A tyrosine on a strand of this bacterial YdhG-like domain-containing protein lies where two helices of an 88-residue minibinder meet the target. Around it are more tyrosines, several basic side chains and a polar loop. Every structure and binding outcome described here is computed, and none is measured in an experiment.

The target sequence is: MPDARRRDEASVVDAMHRRVTGLEPRMWGPSIIGYGSYEYSYNSGRSGTMCRAGFSPRKAAMTLYLMGHYCDRQPEADALLEKLGKYRNGKSCLYINKLADVDMDILEQLVRLSWDVMNERYPT

The starting binder sequence is: GPEEKEAEKKFEELRKRADELDELLKEVKEKLEKGELKNVSEAQYFKLRGLFAKIAVVLSQGEAEAIPEIEQDSNDLEKDIKAALAQQ

Structure prediction before any mutation:
Amino acid sequence: MPDARRRDEASVVDAMHRRVTGLEPRMWGPSIIGYGSYEYSYNSGRSGTMCRAGFSPRKAAMTLYLMGHYCDRQPEADALLEKLGKYRNGKSCLYINKLADVDMDILEQLVRLSWDVMNERYPT
Amino acid sequence: GPEEKEAEKKFEELRKRADELDELLKEVKEKLEKGELKNVSEAQYFKLRGLFAKIAVVLSQGEAEAIPEIEQDSNDLEKDIKAALAQQ
Repeated sequence: MPDARRRDEASVVDAMHRRVTGLEPRMWGPSIIGYGSYEYSYNSGRSGTMCRAGFSPRKAAMTLYLMGHYCDRQPEADALLEKLGKYRNGKSCLYINKLADVDMDILEQLVRLSWDVMNERYPT
Repeated sequence: GPEEKEAEKKFEELRKRADELDELLKEVKEKLEKGELKNVSEAQYFKLRGLFAKIAVVLSQGEAEAIPEIEQDSNDLEKDIKAALAQQ
């Protein structure tokens, strides 16, 4: 079971994603709490789906999946990251050990930026 | 035990595959920033980013059963991007 801090943090991040997306979450596999979906296909004819936004609460870190950061919006994301606080970057995700280490308004802006880009790329 | 060693080997192979895909991502990103990607769509760039999110989950959560699907996605995406790059 996650500890009480991680459970509380997950509730806060869920509320943040609900504000940004207007959607209820669902589980994507055993560990991703995700919002919305998009489809993609390959020239082979295979296709897949993924959530548009999401996060995973883990023992070591809260992981946020920010697939929507994109070349011409990357400077905007970088400017927000400079104000965020203590984090680690992955290739398509953001790792935060403790939410107390970051500015939650800035984090929400990062989630919204990614969400807006995903909606521009995969309009519904 | 032997199953743990086999799973650990699969995760190590996935990390190496991710490093290979990362080089492709850098090339795609650079060309996109320069406006050189008329033959490689933004959709392919976003597919790469989604794939890296899936890899991050598998590596962090130990979800070895997802590796075969990720390998198929990686092969399909890499083939599509390399074909588009070759067309210039």

Each step makes one replacement in the incumbent, the best binder so far.

The first step is D76→R, on binder helix 3. The aspartate rests against target Y42, hydrogen-bonds to S44 and forms a salt bridge with R46. The predicted effect on binding is strongly unfavorable. No reliable complex emerges, probably because a positive charge now faces the target's arginine, and the starting design stays.

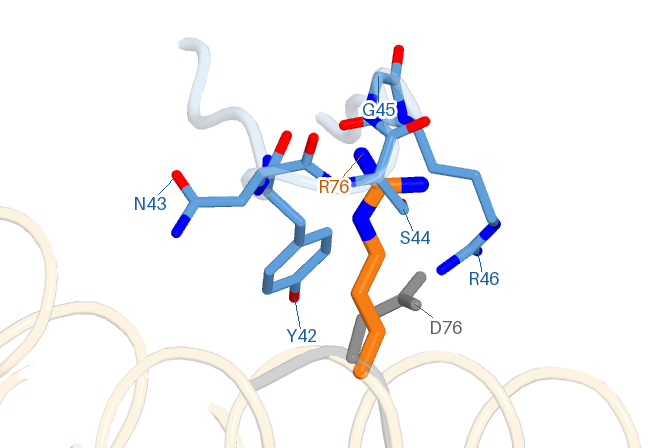
D76→R overlaid on the earlier pose, with the old side chain gray, the new one orange, and target Y42, N43, S44, G45 and R46 blue. Dashes in these pictures mark polar contacts in a single prediction; only those that persist from model to model count as bonds in the text.

E42→I, on helix 2, replaces a glutamate that lies against target Y70 and hydrogen-bonds to it. The computed result is much poorer binding. The variant cannot be placed with confidence and is dropped. Isoleucine offers neither charge nor a side-chain hydrogen bond, and either loss may matter.

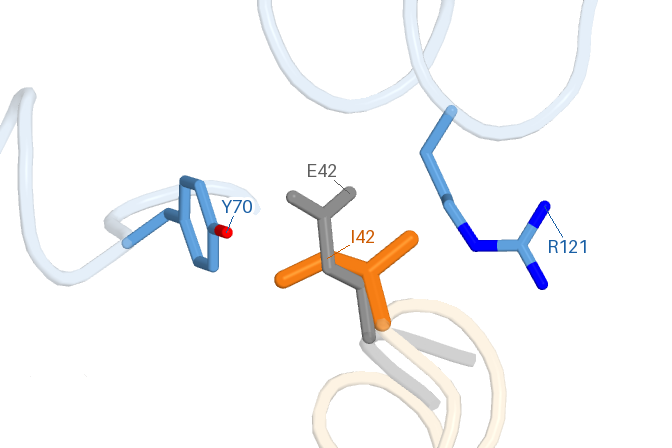
E42→I overlaid on the earlier pose, beside target Y70 and R121.

L77→Y puts an aromatic ring on helix 3 where leucine touches target Y42. Against the incumbent, the variant roughly ties on predicted affinity and is not kept. The new ring only grazes Y42. Binder Q61 gains a hydrogen bond to target R58 while binder E33 leaves target C71, changes that may offset each other.

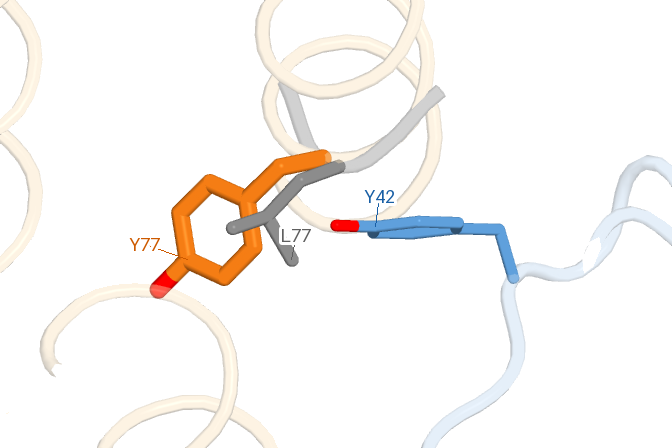
L77→Y beside target Y42.

Q61→E adds a charge on helix 2 where glutamine touches target S31. The binder is now expected to bind more readily, and this variant becomes the incumbent. The glutamate keeps the S31 contact; elsewhere, binder D22 gains a salt bridge with target K91 and binder K47 leaves target Y42. Attraction to nearby target R58 may contribute, although no salt bridge to it appears.

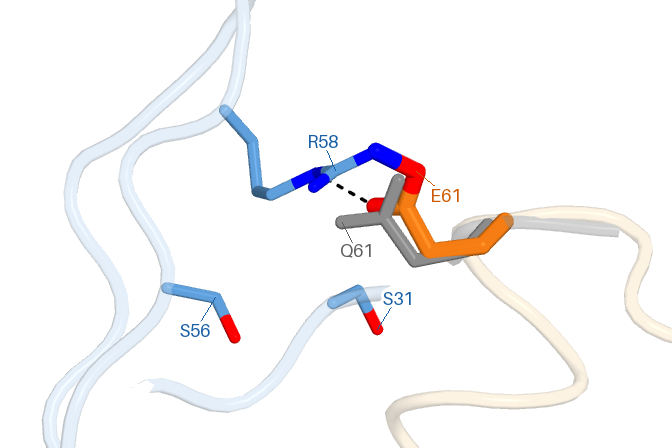
Q61→E with target S31, S56 and R58.

F46→W enlarges a helix 2 ring nestled among target G68, Y70, V117, M118, R121 and Y122. The variant is modelled as a weaker binder than the incumbent, so phenylalanine stays. Tryptophan keeps most of these neighbors but trades target Y70 for M67, suggesting that the larger ring sits less comfortably.

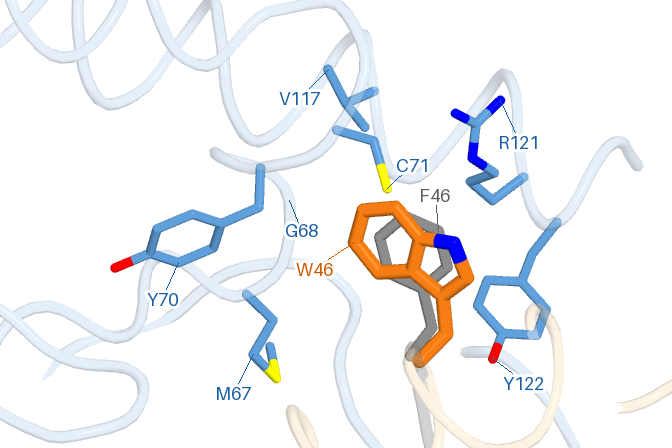
F46→W among target M67, G68, Y70, C71, V117, R121 and Y122.

R49→L removes a helix 2 arginine that hydrogen-bonds to the target backbone at L66, M67 and K91 and touches M67 and S92. The replacement is predicted to be detrimental and is set aside. Leucine touches target Y70 and retains the main-chain bond to S92, while binder E42 and F46 lose Y70. The likely cost is that a hydrocarbon side chain cannot donate hydrogen bonds to backbone carbonyls.

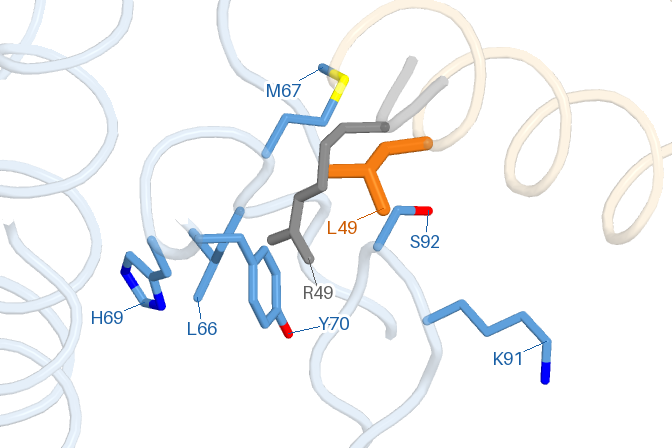
R49→L with target L66, M67, H69, Y70, K91 and S92.

Q72→Y changes a helix 3 glutamine lying against target R46. Its computed effect on binding is highly unfavorable, and glutamine is retained. With no dependable arrangement to inspect, the cause is uncertain, though a rigid ring may crowd the arginine.

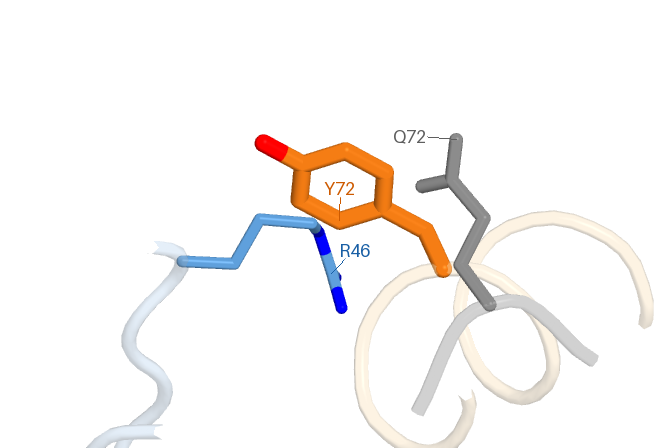
Q72→Y overlaid on the earlier pose, beside target R46.

V57→I adds one carbon to a helix 2 valine that meets target I32 and Y65. The prediction is poorer binding, and the incumbent stands. Isoleucine touches the same pair, but binder E42 loses its hydrogen bond to target Y70 and approaches the like charge of target D72. Extra bulk at a snug contact may nudge the whole helix.

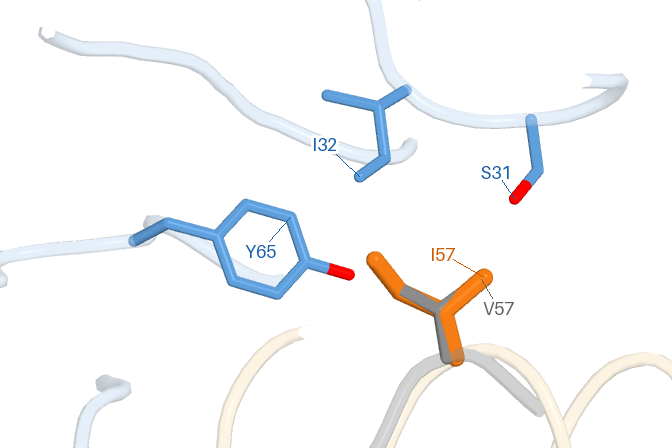
V57→I with target S31, I32 and Y65.

D80→S shortens a helix 3 aspartate that hydrogen-bonds to both the backbone and the side chain of target N43. The variant loses heavily to the incumbent on predicted affinity and yields no trustworthy complex. Serine probably lacks the reach and the second oxygen needed to hold N43 in both ways.

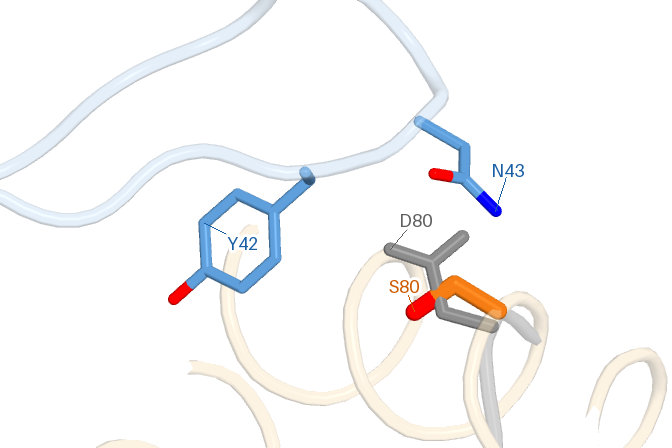
D80→S overlaid on the earlier pose, beside target Y42 and N43.

D76→E lengthens the aspartate that engages target Y42, S44 and R46, this time preserving its charge. The binder is now expected to bind less readily, so aspartate remains. The hydrogen bond and salt bridge both survive, and the contacts do not explain the loss. A longer side chain may simply cost more to hold in place.

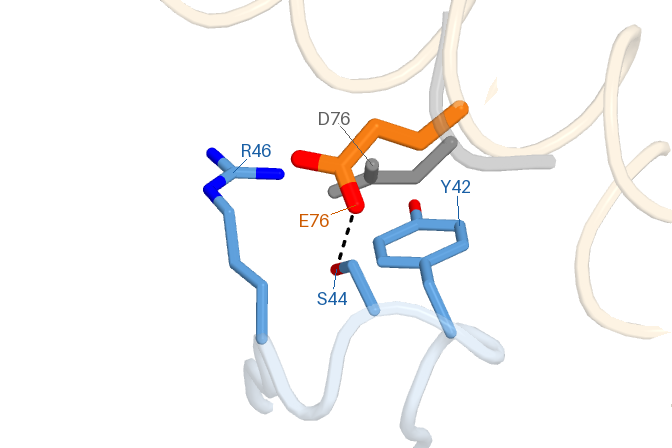
D76→E with target Y42, S44 and R46.

K54→E reverses the charge of a helix 2 lysine that touches target M50 and hydrogen-bonds to Y40 and the backbone of T49. The variant is modelled as a far weaker binder than the incumbent and is discarded. Both bonds vanish, M50 is scarcely reached, and the binder shifts, taking its E42 and Y45 off target Y70. This site appears to need a long hydrogen-bond donor.

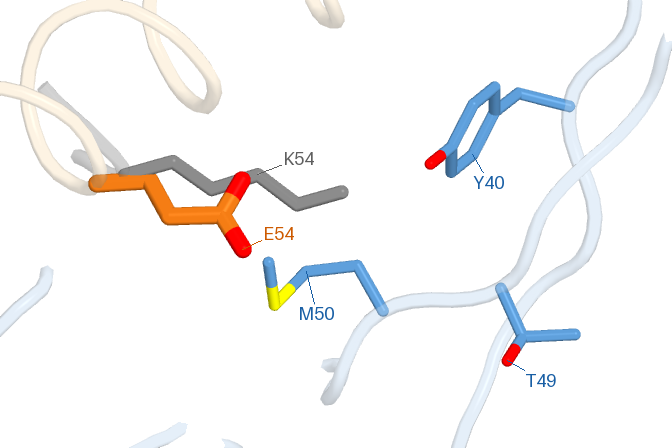
K54→E with target Y40, T49 and M50.

A84→V enlarges a helix 3 alanine that has no lasting contact with the target. The replacement is predicted to be greatly beneficial and joins E61 in the incumbent. Valine makes no lasting contact either, but the binder repositions: its L51 now meets target Y40 and Y42, and its K54 lies against Y40. Binder E42 and Y45 give up target Y70. The benefit seems indirect, perhaps arising from altered packing between the binder's helices.

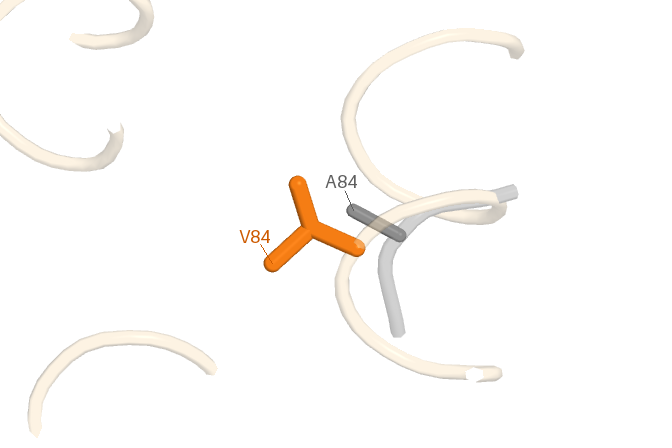
A84→V, with no target residue near enough to draw.

Q87→N shortens a glutamine near the end of helix 3 that has no regular target partner. The predicted effect on binding is essentially null, and the incumbent is unchanged. Asparagine also stays clear of the target, which presumably explains the indifference.

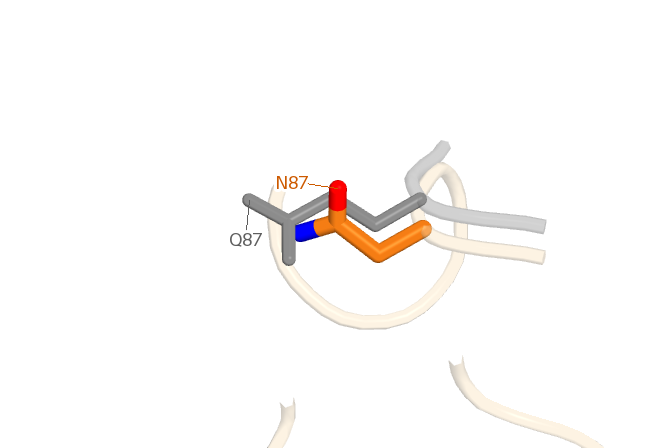
Q87→N, with no target residue near enough to draw.

L51→K replaces the helix 2 leucine now resting on target Y40 and Y42. The computed result is improved binding, and lysine is carried forward. It keeps both ring contacts and adds a hydrogen bond to the backbone of target S41. Binder K47 also reaches target Y122, and binder D76 regains its bond to target S44. Lysine's carbon chain apparently does leucine's job while its amino group finds a polar partner.

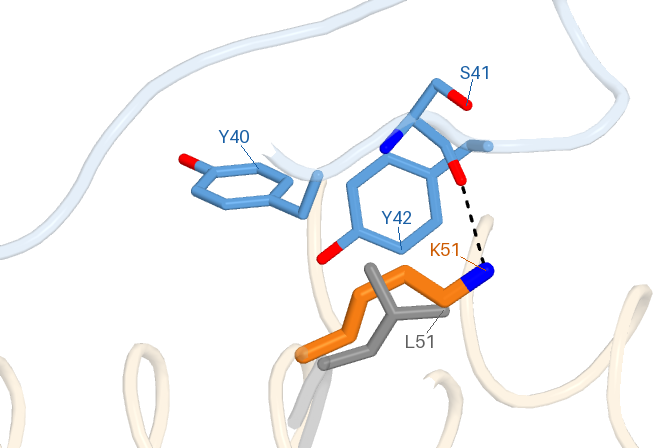
L51→K with target Y40, S41 and Y42.

G50→R introduces a long side chain on helix 2 where the glycine backbone hydrogen-bonds to target Y38. Against the incumbent, the variant loses by a wide margin on predicted affinity. No convincing complex forms, most likely because the helix approaches too closely here to leave room for arginine.

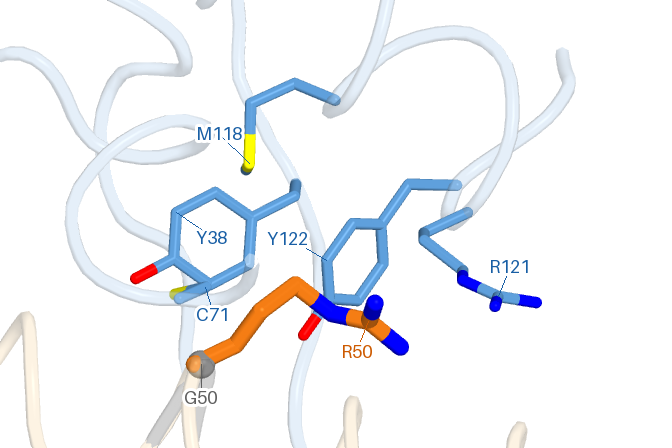
G50→R overlaid on the earlier pose, among target Y38, C71, M118, R121 and Y122.

E63→V removes a charge from a binder loop position touching target P30. The binder is expected to bind much as before, and glutamate stays. Valine still touches P30, and binder E61 gains a hydrogen bond to the backbone of target S31. The proline contact seems not to depend on charge.

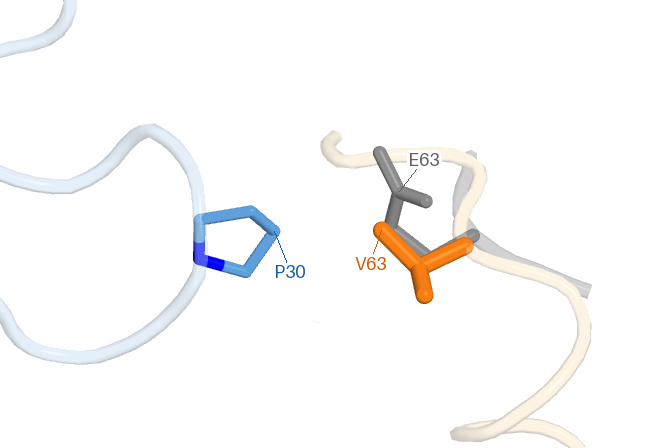
E63→V beside target P30.

I55→V trims a helix 2 isoleucine that only brushes target Y42. In modelled binding the variant is scarcely different from the incumbent, which is retained. Valine brushes the ring too, so the missing carbon probably contributes little.

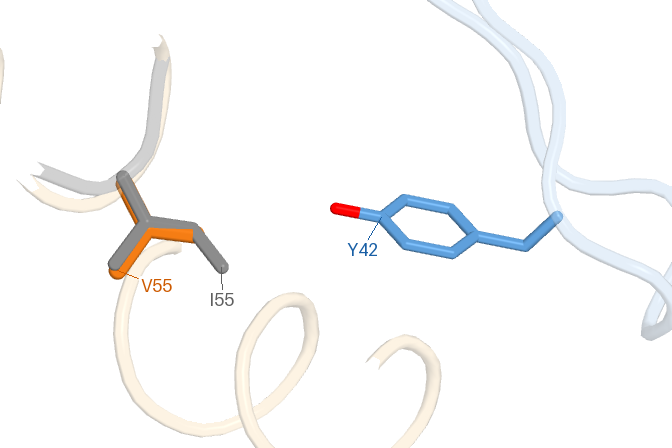
I55→V beside target Y42.

D19→S removes a helix 1 carboxylate that forms a salt bridge with target K91. The replacement is predicted to be about neutral and is not adopted. Serine hardly reaches the lysine, suggesting that the bridge is worth little, as is common for ion pairs exposed to water.

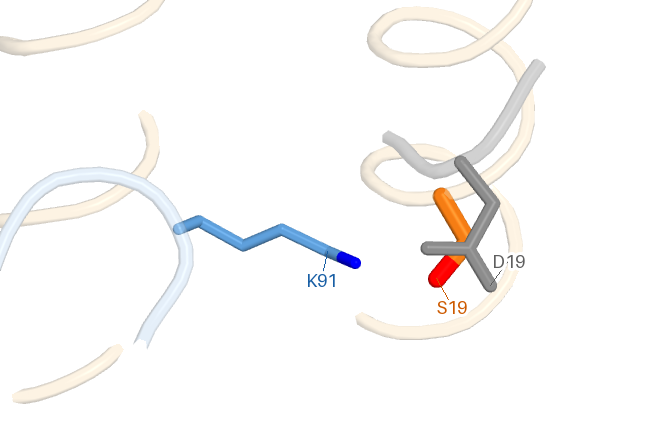
D19→S beside target K91.

The best design combines Q61→E, A84→V and L51→K. Its interface is modelled with confidence, and it is predicted to bind far better than the starting design.

Its sequence is: GPEEKEAEKKFEELRKRADELDELLKEVKEKLEKGELKNVSEAQYFKLRGKFAKIAVVLSEGEAEAIPEIEQDSNDLEKDIKAVLAQQ

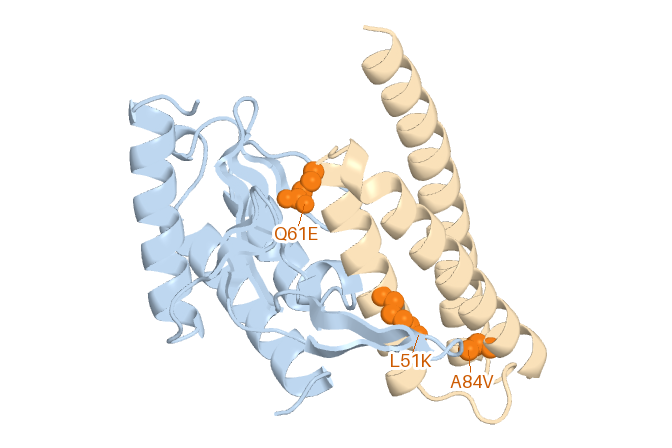
The final complex, with the target pale blue, the binder pale orange and the side chains that differ from the start as orange spheres.

The predictions favor a binder that covers target Y40 and Y42 while satisfying the polar groups around them. On binder helix 2, this means lysines at 51 and 54, whose carbon chains lie against the rings and whose tips donate hydrogen bonds. On helix 3, it means aspartate at 76 for target S44 and R46, aspartate at 80 for target N43, and glutamine rather than tyrosine at 72. Valine at binder position 84 helps without a direct contact.

Elsewhere on helix 2, the predictions favor glutamate at 42, which ends up paired with target R121, glutamate at 61 near target S31 and R58, and arginine over leucine at 49. Binder F46, G50 and V57 each fare better than the larger residue tried, whereas positions 19, 55, 63, 77 and 87 tolerate their replacements. The changes to avoid are reversing the charge at 54 or 76, removing the carboxylate at 42 or 80, and adding length or bulk where the fit is already close.